Replacements in a minibinder against cyclin-dependent kinase 5 activator

Target, cyclin-dependent kinase 5 activator from Rhabditida: MLRPRSIRDDNANDDLSPGDQQENVISEKRGTKKTIIQASTSELLRGLGIFISKNCDVSDFDPAHLVTWLRSVDRSLLLQGWQDIAFINPANLVFIFLLVRDVLPDERHLIHSLEELHAWILSCLYVSYSYMGNEISYPLKPFLIGNDRNVFWNRCVSMVTSHSRKMLLLNSSSTFFTEVFTDLKHCSNPS

Starting binder: NYVKRELKEIRKEAEEVADSGKNSKKELKELLGESLEKFAKAGKLTKEVLKELFDIVGEFSRR

A model of the two together, with the target as the first chain:
């Protein structure tokens, strides 16, 4: 099985449960034609994993690590009752990618091991849950590596300080969302 | 103090949003994002401010 399964099922019948959630965006060029751009959760997870593998100095990183890290948090929060449906979906992956895309080059000098990369990705995820999820002030434990909450918060401050304006823009501009969505989708297509 | 005054105003606004109607979680998330941008732009975003903003807005989002 080359891609993770969607964690959201339709409730009609177990043998009729569909695959990944999909996101459709309409790309419009100067009013002449509209194109529907589609991507599934699995496709965007693959793109994000490939992006990370190409954009950091952590040679033992595998895109499957990303899937495990994100889904582990998602499952933990679902089981604890902090959310009713999966957070990991196409729109939220675009938001995560927006942060990761800039954090990796910004913090390259701090990211030399799989553990350090994992910690930075989890901090990006915490900020993403805080901006995009159904709750605010999520529990920290699912997002921590070890016990150093001070370092965790310093990572969050750094990325919010640097990237707050574009995070707001992603939520308020369909054009900007479409641009970031398209960039992430292209990461899953190496050509 | 700028930080203290702004946090107090944000708490007041969060309470008003929570009291005023449906979609209060969406409006609280918008308030959080705008408040974080305000502190970031002012060069005043510290881990203490970030934690306090999450706590303030989270308190009212759990209605």
């Amino acid at each position: 099985m080359l891609r993770p399964r969607s964690i959201r099922d339709d409730n009609a019948n177990d043998d009729l449960s569909p695959g990944d959630q999909q996101e459709n965006v309409i790309s419009e060029k100067r009013g002449t034609k509209k194109t529907i751009i589609q991507a599934s959760t699995s496709e965007l997870l693959r793109g994000l994993g490939i992006f990370i593998s190409k954009n950091c100095d952590v040679s033992d990183f595998d895109p499957a690590h990303l899937v495990t890290w994100l889904r582990s948090v998602d499952r933990s929060l679902l089981l604890q009752g902090w959310q009713d449906i999966a957070f990991i979906n196409p729109a939220n992956l675009v938001f995560i990618f927006l942060l990761v895309r800039d954090v990796l080059p910004d913090e390259r000098h701090l990211i030399h091991s799989l553990e350090e990369l994992h910690a930075w990705i989890l901090s990006c995820l915490y900020v993403s849950y805080s901006y995009m999820g159904n709750e605010i002030s999520y529990p920290l434990k699912p997002f921590l590596i070890g016990n150093d909450r001070n370092v965790f918060w310093n990572r969050c401050v750094s990325m919010v300080t640097s990237h707050s304006r574009k995070m707001l823009l992603l939520n308020s501009s369909s054009t900007f969302f479409t641009e970031v969505f398209t960039d992430l989708k292209h990461c899953s297509n190496p050509s | 103090n700028y930080v203290k005054r702004e946090l107090k105003e944000i708490r007041k606004e969060a309470e008003e949003v929570a009291d005023s109607g449906k979609n209060s979680k969406k409006e609280l998330k918008e308030l959080l994002g705008e408040s974080l941008e305000k502190f970031a732009k002012a060069g005043k975003l510290t881990k203490e401010v970030l934690k306090e903003l999450f706590d303030i807005v989270g308190e009212f989002s759990r209605r």

All structures and binding effects here came from computation, not measurement.

1. Ala40Met and Gly58Lys were applied to the starting binder, the initial baseline. Ala40 in helix 2 had grazed target Val160, Thr161 and Ser164, and Gly58 in helix 3 had grazed target Ile136 and Ser137. By prediction, this design may well bind far less tightly than the baseline. It could not be placed reliably on the target. Either longer side chain might have crowded the interface, and neither was kept.

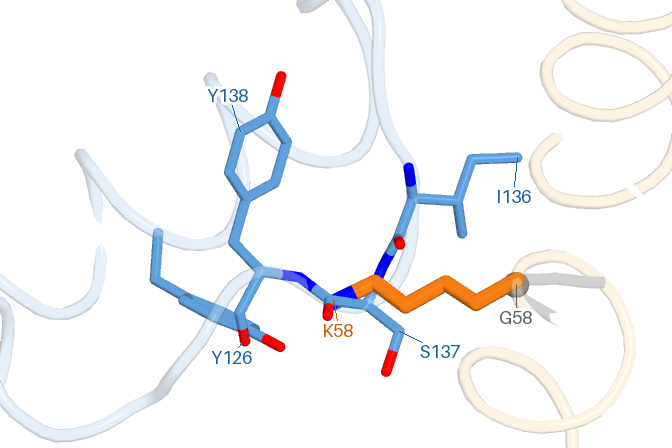
Gly58Lys laid onto the earlier pose, with the old side chain gray, the new one orange and target Tyr126, Ile136, Ser137 and Tyr138 blue. Dashes in these pictures mark polar contacts in a single prediction; some don't hold up in repeat predictions, and the text doesn't count them.

2. Ala40Tyr was paired with Arg62Glu in helix 3. Ala40 had lain near target Val160, Thr161 and Ser164, while Arg62 had brushed target Glu135, Ile136 and Ser137. The pair was likely a large setback. The binder docked differently, with Tyr40 against target Leu140, Arg149 and Trp153, and Glu62 against target Arg165. The original pose may have lacked room for a ring at position 40, though that replacement was not isolated.

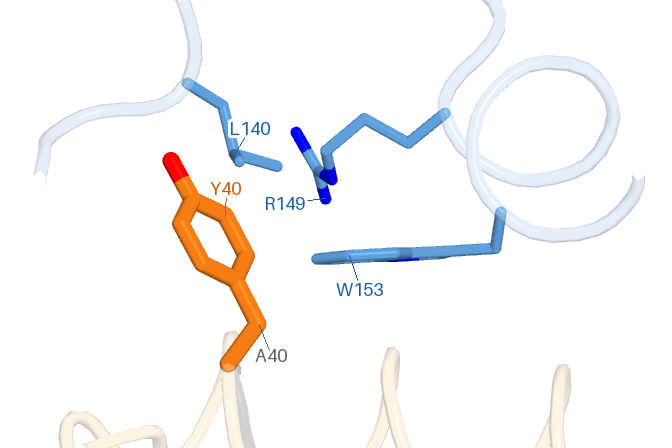
Ala40Tyr near target Leu140, Arg149 and Trp153, with the old binder laid onto the new pose.

3. Lys41Asp and Lys51His came together. Lys41 in helix 2 had sat near the like charge of target Arg165, and Lys51 in helix 3 had rested on target Trp153. Versus the baseline, this design was predicted to be much the weaker binder. No dependable pose emerged, so contacts could not explain why a pair that removed an apparent repulsion fared so poorly.

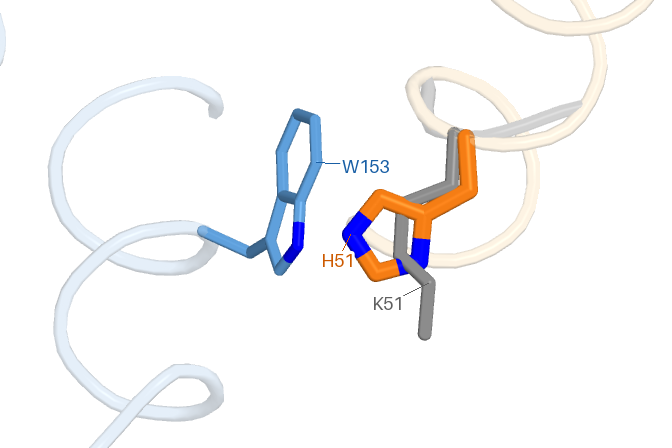
Lys51His laid onto the earlier pose beside target Trp153.

4. Leu36Ile changed a helix 2 residue that had nestled against target Tyr131 and Val160. With this replacement, contact with the target was expected to weaken. Ile36 kept both partners, but binder Leu45 lost its packing against target Val160. Branching closer to the backbone may have disturbed the fit of this hydrophobic cluster.

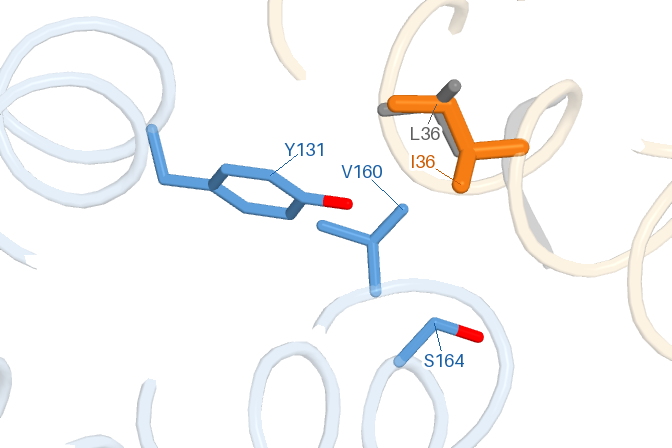
Leu36Ile with target Tyr131, Val160 and Ser164.

5. Lys25Ile and Glu37Arg both fell in helix 2. Lys25 had formed a salt bridge with target Glu135. Glu37 had formed one with target Arg165, hydrogen-bonded to its backbone and to Ser164, and lain against Arg165 and Leu168. As modelled, this design may well bind far less tightly than the baseline. Its placement was uncertain. Lost charge pairing was a plausible cause, since isoleucine cannot form a salt bridge and arginine would repel target Arg165.

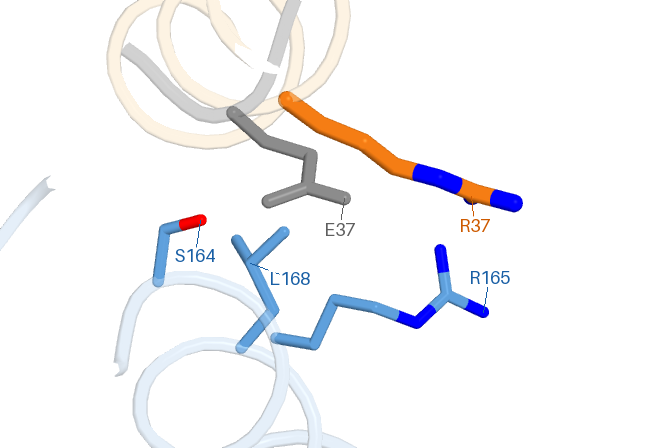
Glu37Arg with target Ser164, Arg165 and Leu168.

6. Lys29Tyr replaced a helix 2 lysine that had hydrogen-bonded to the target backbone at Tyr129, Ser130, Gly133 and Glu135 while lying against Ser130, Tyr131 and Ile136. It was likely a major setback. The pose shifted, and Tyr29 met target Tyr131 and Met132, hydrogen-bonding to the latter's backbone. A rigid phenol probably could not imitate a flexible lysine, whose ammonium group suits the exposed carbonyls where a target helix ends.

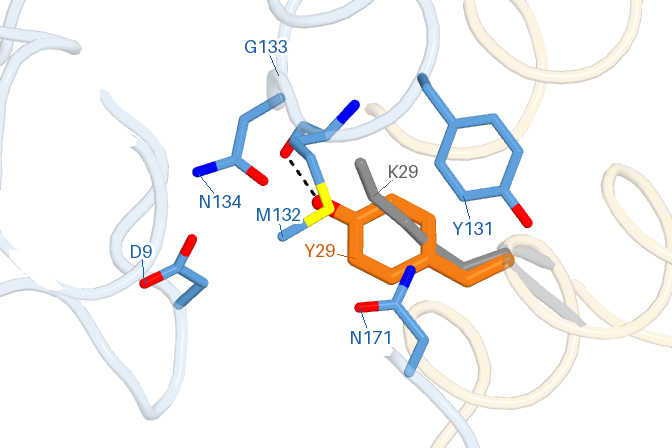
Lys29Tyr near target Tyr131, Met132, Gly133 and Asn134, with the old binder laid onto the new pose.

7. Gly58Leu added a side chain where helix 3 had only skimmed target Ile136 and Ser137. Versus the baseline, this design was computed to be a far weaker binder. Leu58 did rest against target Ser137, so the contacts alone did not explain the drop. Together with design 1, it suggested that this position needed to stay small.

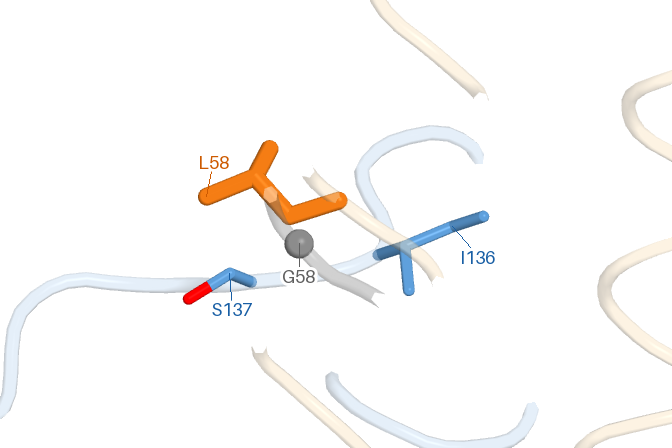
Gly58Leu with target Ile136 and Ser137.

8. Leu32Ile altered a helix 2 residue in faint contact with target Ser130 and Ile136. Once it was applied, contact with the target was expected to strengthen, and this design became the baseline. In a shifted pose, Ile32 packed against target Tyr131, and binder Lys26 gained a backbone hydrogen bond with target Asn171. Binder Lys29 traded its bonds to target Ser130 and Gly133 for one to Tyr131, and its packing moved from Tyr131 to Asn171. Isoleucine's shape may have seated the helix better.

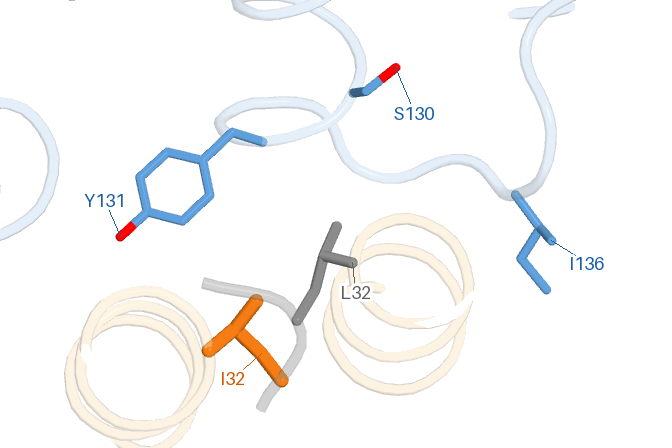
Leu32Ile with target Ser130, Tyr131 and Ile136.

9. Phe54Leu removed a helix 3 ring that had lain against target Val127, Ser130 and Tyr131. Taken alone, this replacement was predicted to leave binding far weaker than in the baseline. Leu54 kept target Ser130 and Tyr131 but missed Val127. Binder Val57 gained target Tyr131, while binder Lys26 lost its bond to Asn171. In this pose, the smaller side chain probably left hydrophobic space unfilled.

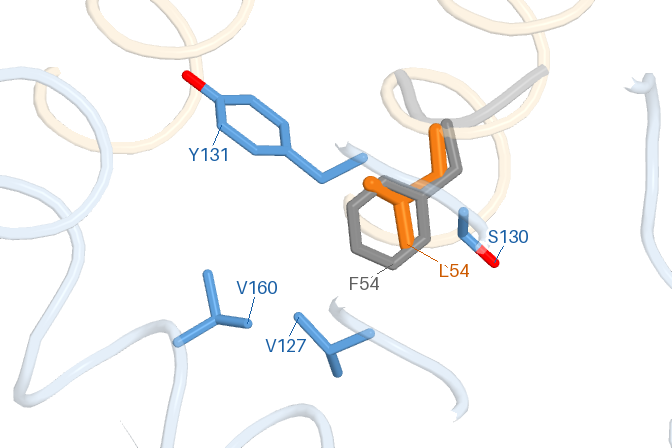
Phe54Leu with target Val127, Ser130, Tyr131 and Val160.

10. Gly33Ala was combined with Phe54Leu. Gly33 in helix 2 had scarcely reached target Tyr131 and Leu168, and Phe54 had covered target Val127, Ser130 and Tyr131. The combination was likely a severe setback. It yielded no trustworthy pose. Since Phe54Leu had fared similarly by itself, alanine apparently offered no rescue, but could not be blamed either.

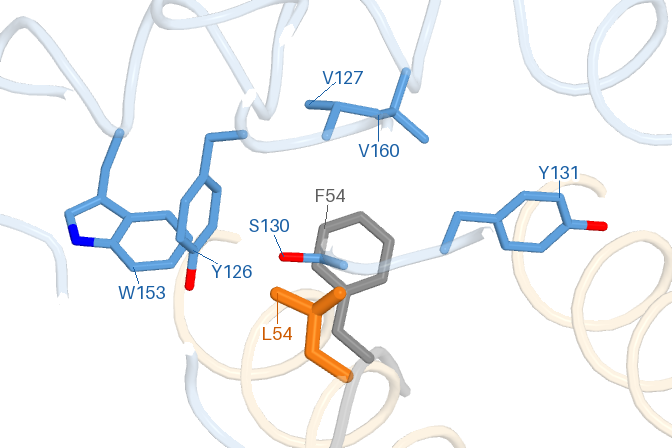
Phe54Leu laid onto the earlier pose among target Tyr126, Val127, Ser130, Tyr131, Trp153 and Val160.

11. Val57Phe enlarged a helix 3 residue that had lightly touched target Ser130 and Tyr131. Versus the baseline, this design was probably the weaker binder, as modelled. Phe57 reached target Ile136 and the pose shifted. Binder Lys25 regained its salt bridge to target Glu135 and Lys29 its bond to target Ser130, but the contacts with target Asn171 and the bond to Tyr131 disappeared. The ring may have displaced the binder without repaying the cost.

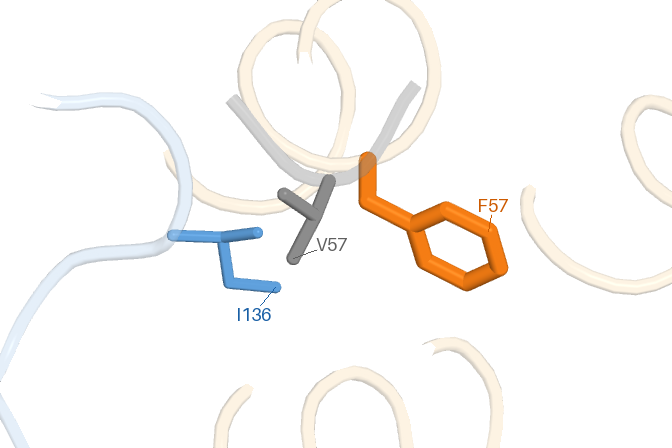
Val57Phe beside target Ile136, with the old binder laid onto the new pose.

12. Lys47Pro and Phe54Leu were made together in helix 3. Lys47 had leaned on target Trp153, and Phe54 on target Val127, Ser130 and Tyr131. With both applied, contact with the target was predicted to strengthen, and both joined Leu32Ile in the baseline. The pose shifted, setting Pro47 against target Trp153 and Val157, and Leu54 against target Tyr126 and Trp153. Binder Lys25 paired with target Glu135, and Lys29 bonded to the target backbone at Tyr129 and Ser130, while the Asn171 contacts were lost. Proline suits the start of a helix and may have favored a pose in which leucine fitted, although it was never tried alone.

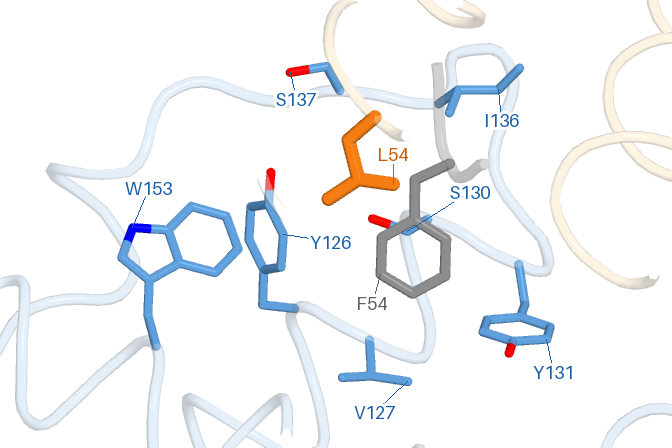
Phe54Leu with target Tyr126, Val127, Ser130, Tyr131 and Trp153.

13. Thr46Asp accompanied Val57Phe. Thr46, in the loop before helix 3, had brushed target Val157, and Val57 had by now settled against target Ile136. By prediction, this design may well bind about as tightly as the baseline, which was retained. Asp46 and Phe57 kept those same contacts, and binder Leu54 also reached target Ile136. Extra bulk at position 57 again appeared to bring no net benefit.

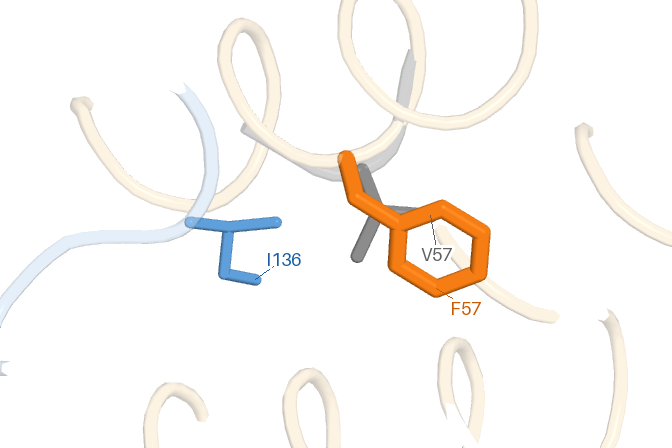
Val57Phe with target Ile136.

14. Gly33Ala was paired with Glu52Lys. Gly33 had just reached target Tyr131, Ser164 and Leu168, whereas Glu52 in helix 3 had no lasting target contact. The pair was likely a wash and was not kept. Ala33 packed against target Tyr131 and Leu168, binder Leu36 gained target Val160, and binder Glu37 gained packing against target Ser164. Lys52 stayed clear. A methyl group seemed to fit here, but the added contacts brought no evident advantage.

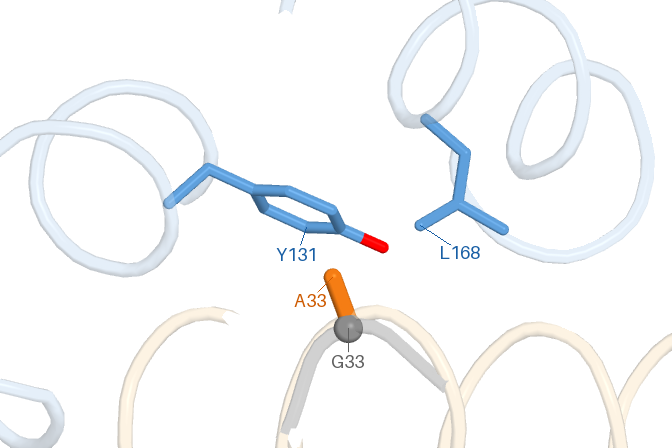
Gly33Ala with target Tyr131 and Leu168.

15. Glu27Lys reversed the charge of a helix 2 residue that had made no consistent contact with the target. Versus the baseline, this design was predicted to be about an equally good binder, and the baseline stood. Lys27 found no partner either, which probably explained why its charge mattered little.

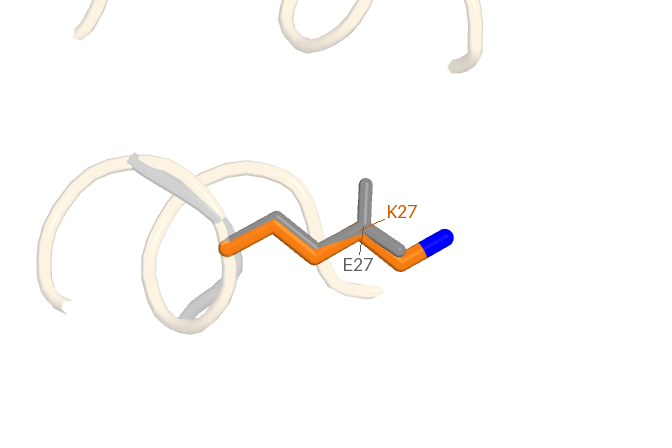
Glu27Lys, with no target residue near enough to be drawn.

The best overall was design 12, carrying Leu32Ile, Lys47Pro and Phe54Leu. It was predicted to bind far better than the starting binder, and its interface was modelled with confidence.

Final binder: NYVKRELKEIRKEAEEVADSGKNSKKELKELIGESLEKFAKAGKLTPEVLKELLDIVGEFSRR

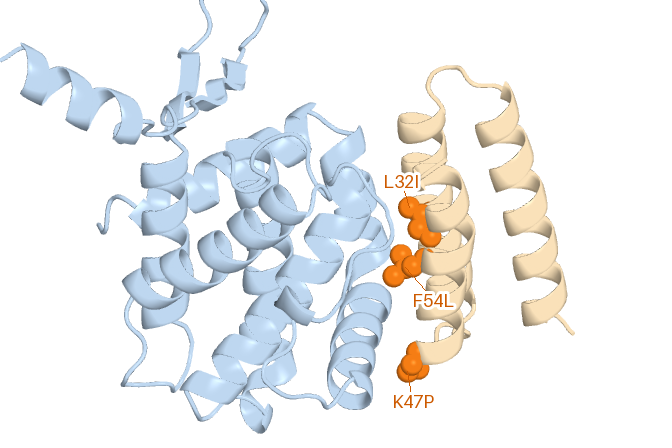
The whole final complex, with the target pale blue, the binder pale orange and side chains that differ from the start as orange spheres.

The predictions favored polar anchors on binder helix 2: Lys25 opposite target Glu135, Lys29 reaching the target backbone at Tyr129, Ser130, Gly133 and Glu135, and Glu37 bonding to target Ser164 and Arg165. Between these anchors, hydrophobic shape mattered. Isoleucine was preferred at position 32, finally against target Ile136, and leucine at 36, against target Tyr131.

Along the loop and helix 3, they favored largely nonpolar packing. Binder Leu45 met target Val160; binder Pro47, Leu50, Lys51 and Leu54 gathered around target Trp153; and binder Val57 met target Ile136. At the helix end, binder Ser61 and Arg62 added polar contacts with target Glu135. Several of these roles rested on modelled contacts alone, and leucine at 54 was favored only alongside Pro47.

The predictions argued against tyrosine at 29 and bulk at 58, and gave no reason to enlarge 57. Less directly, because those replacements came in pairs, they also argued against large side chains at 40 and against giving up the matched charges at 25 and 37.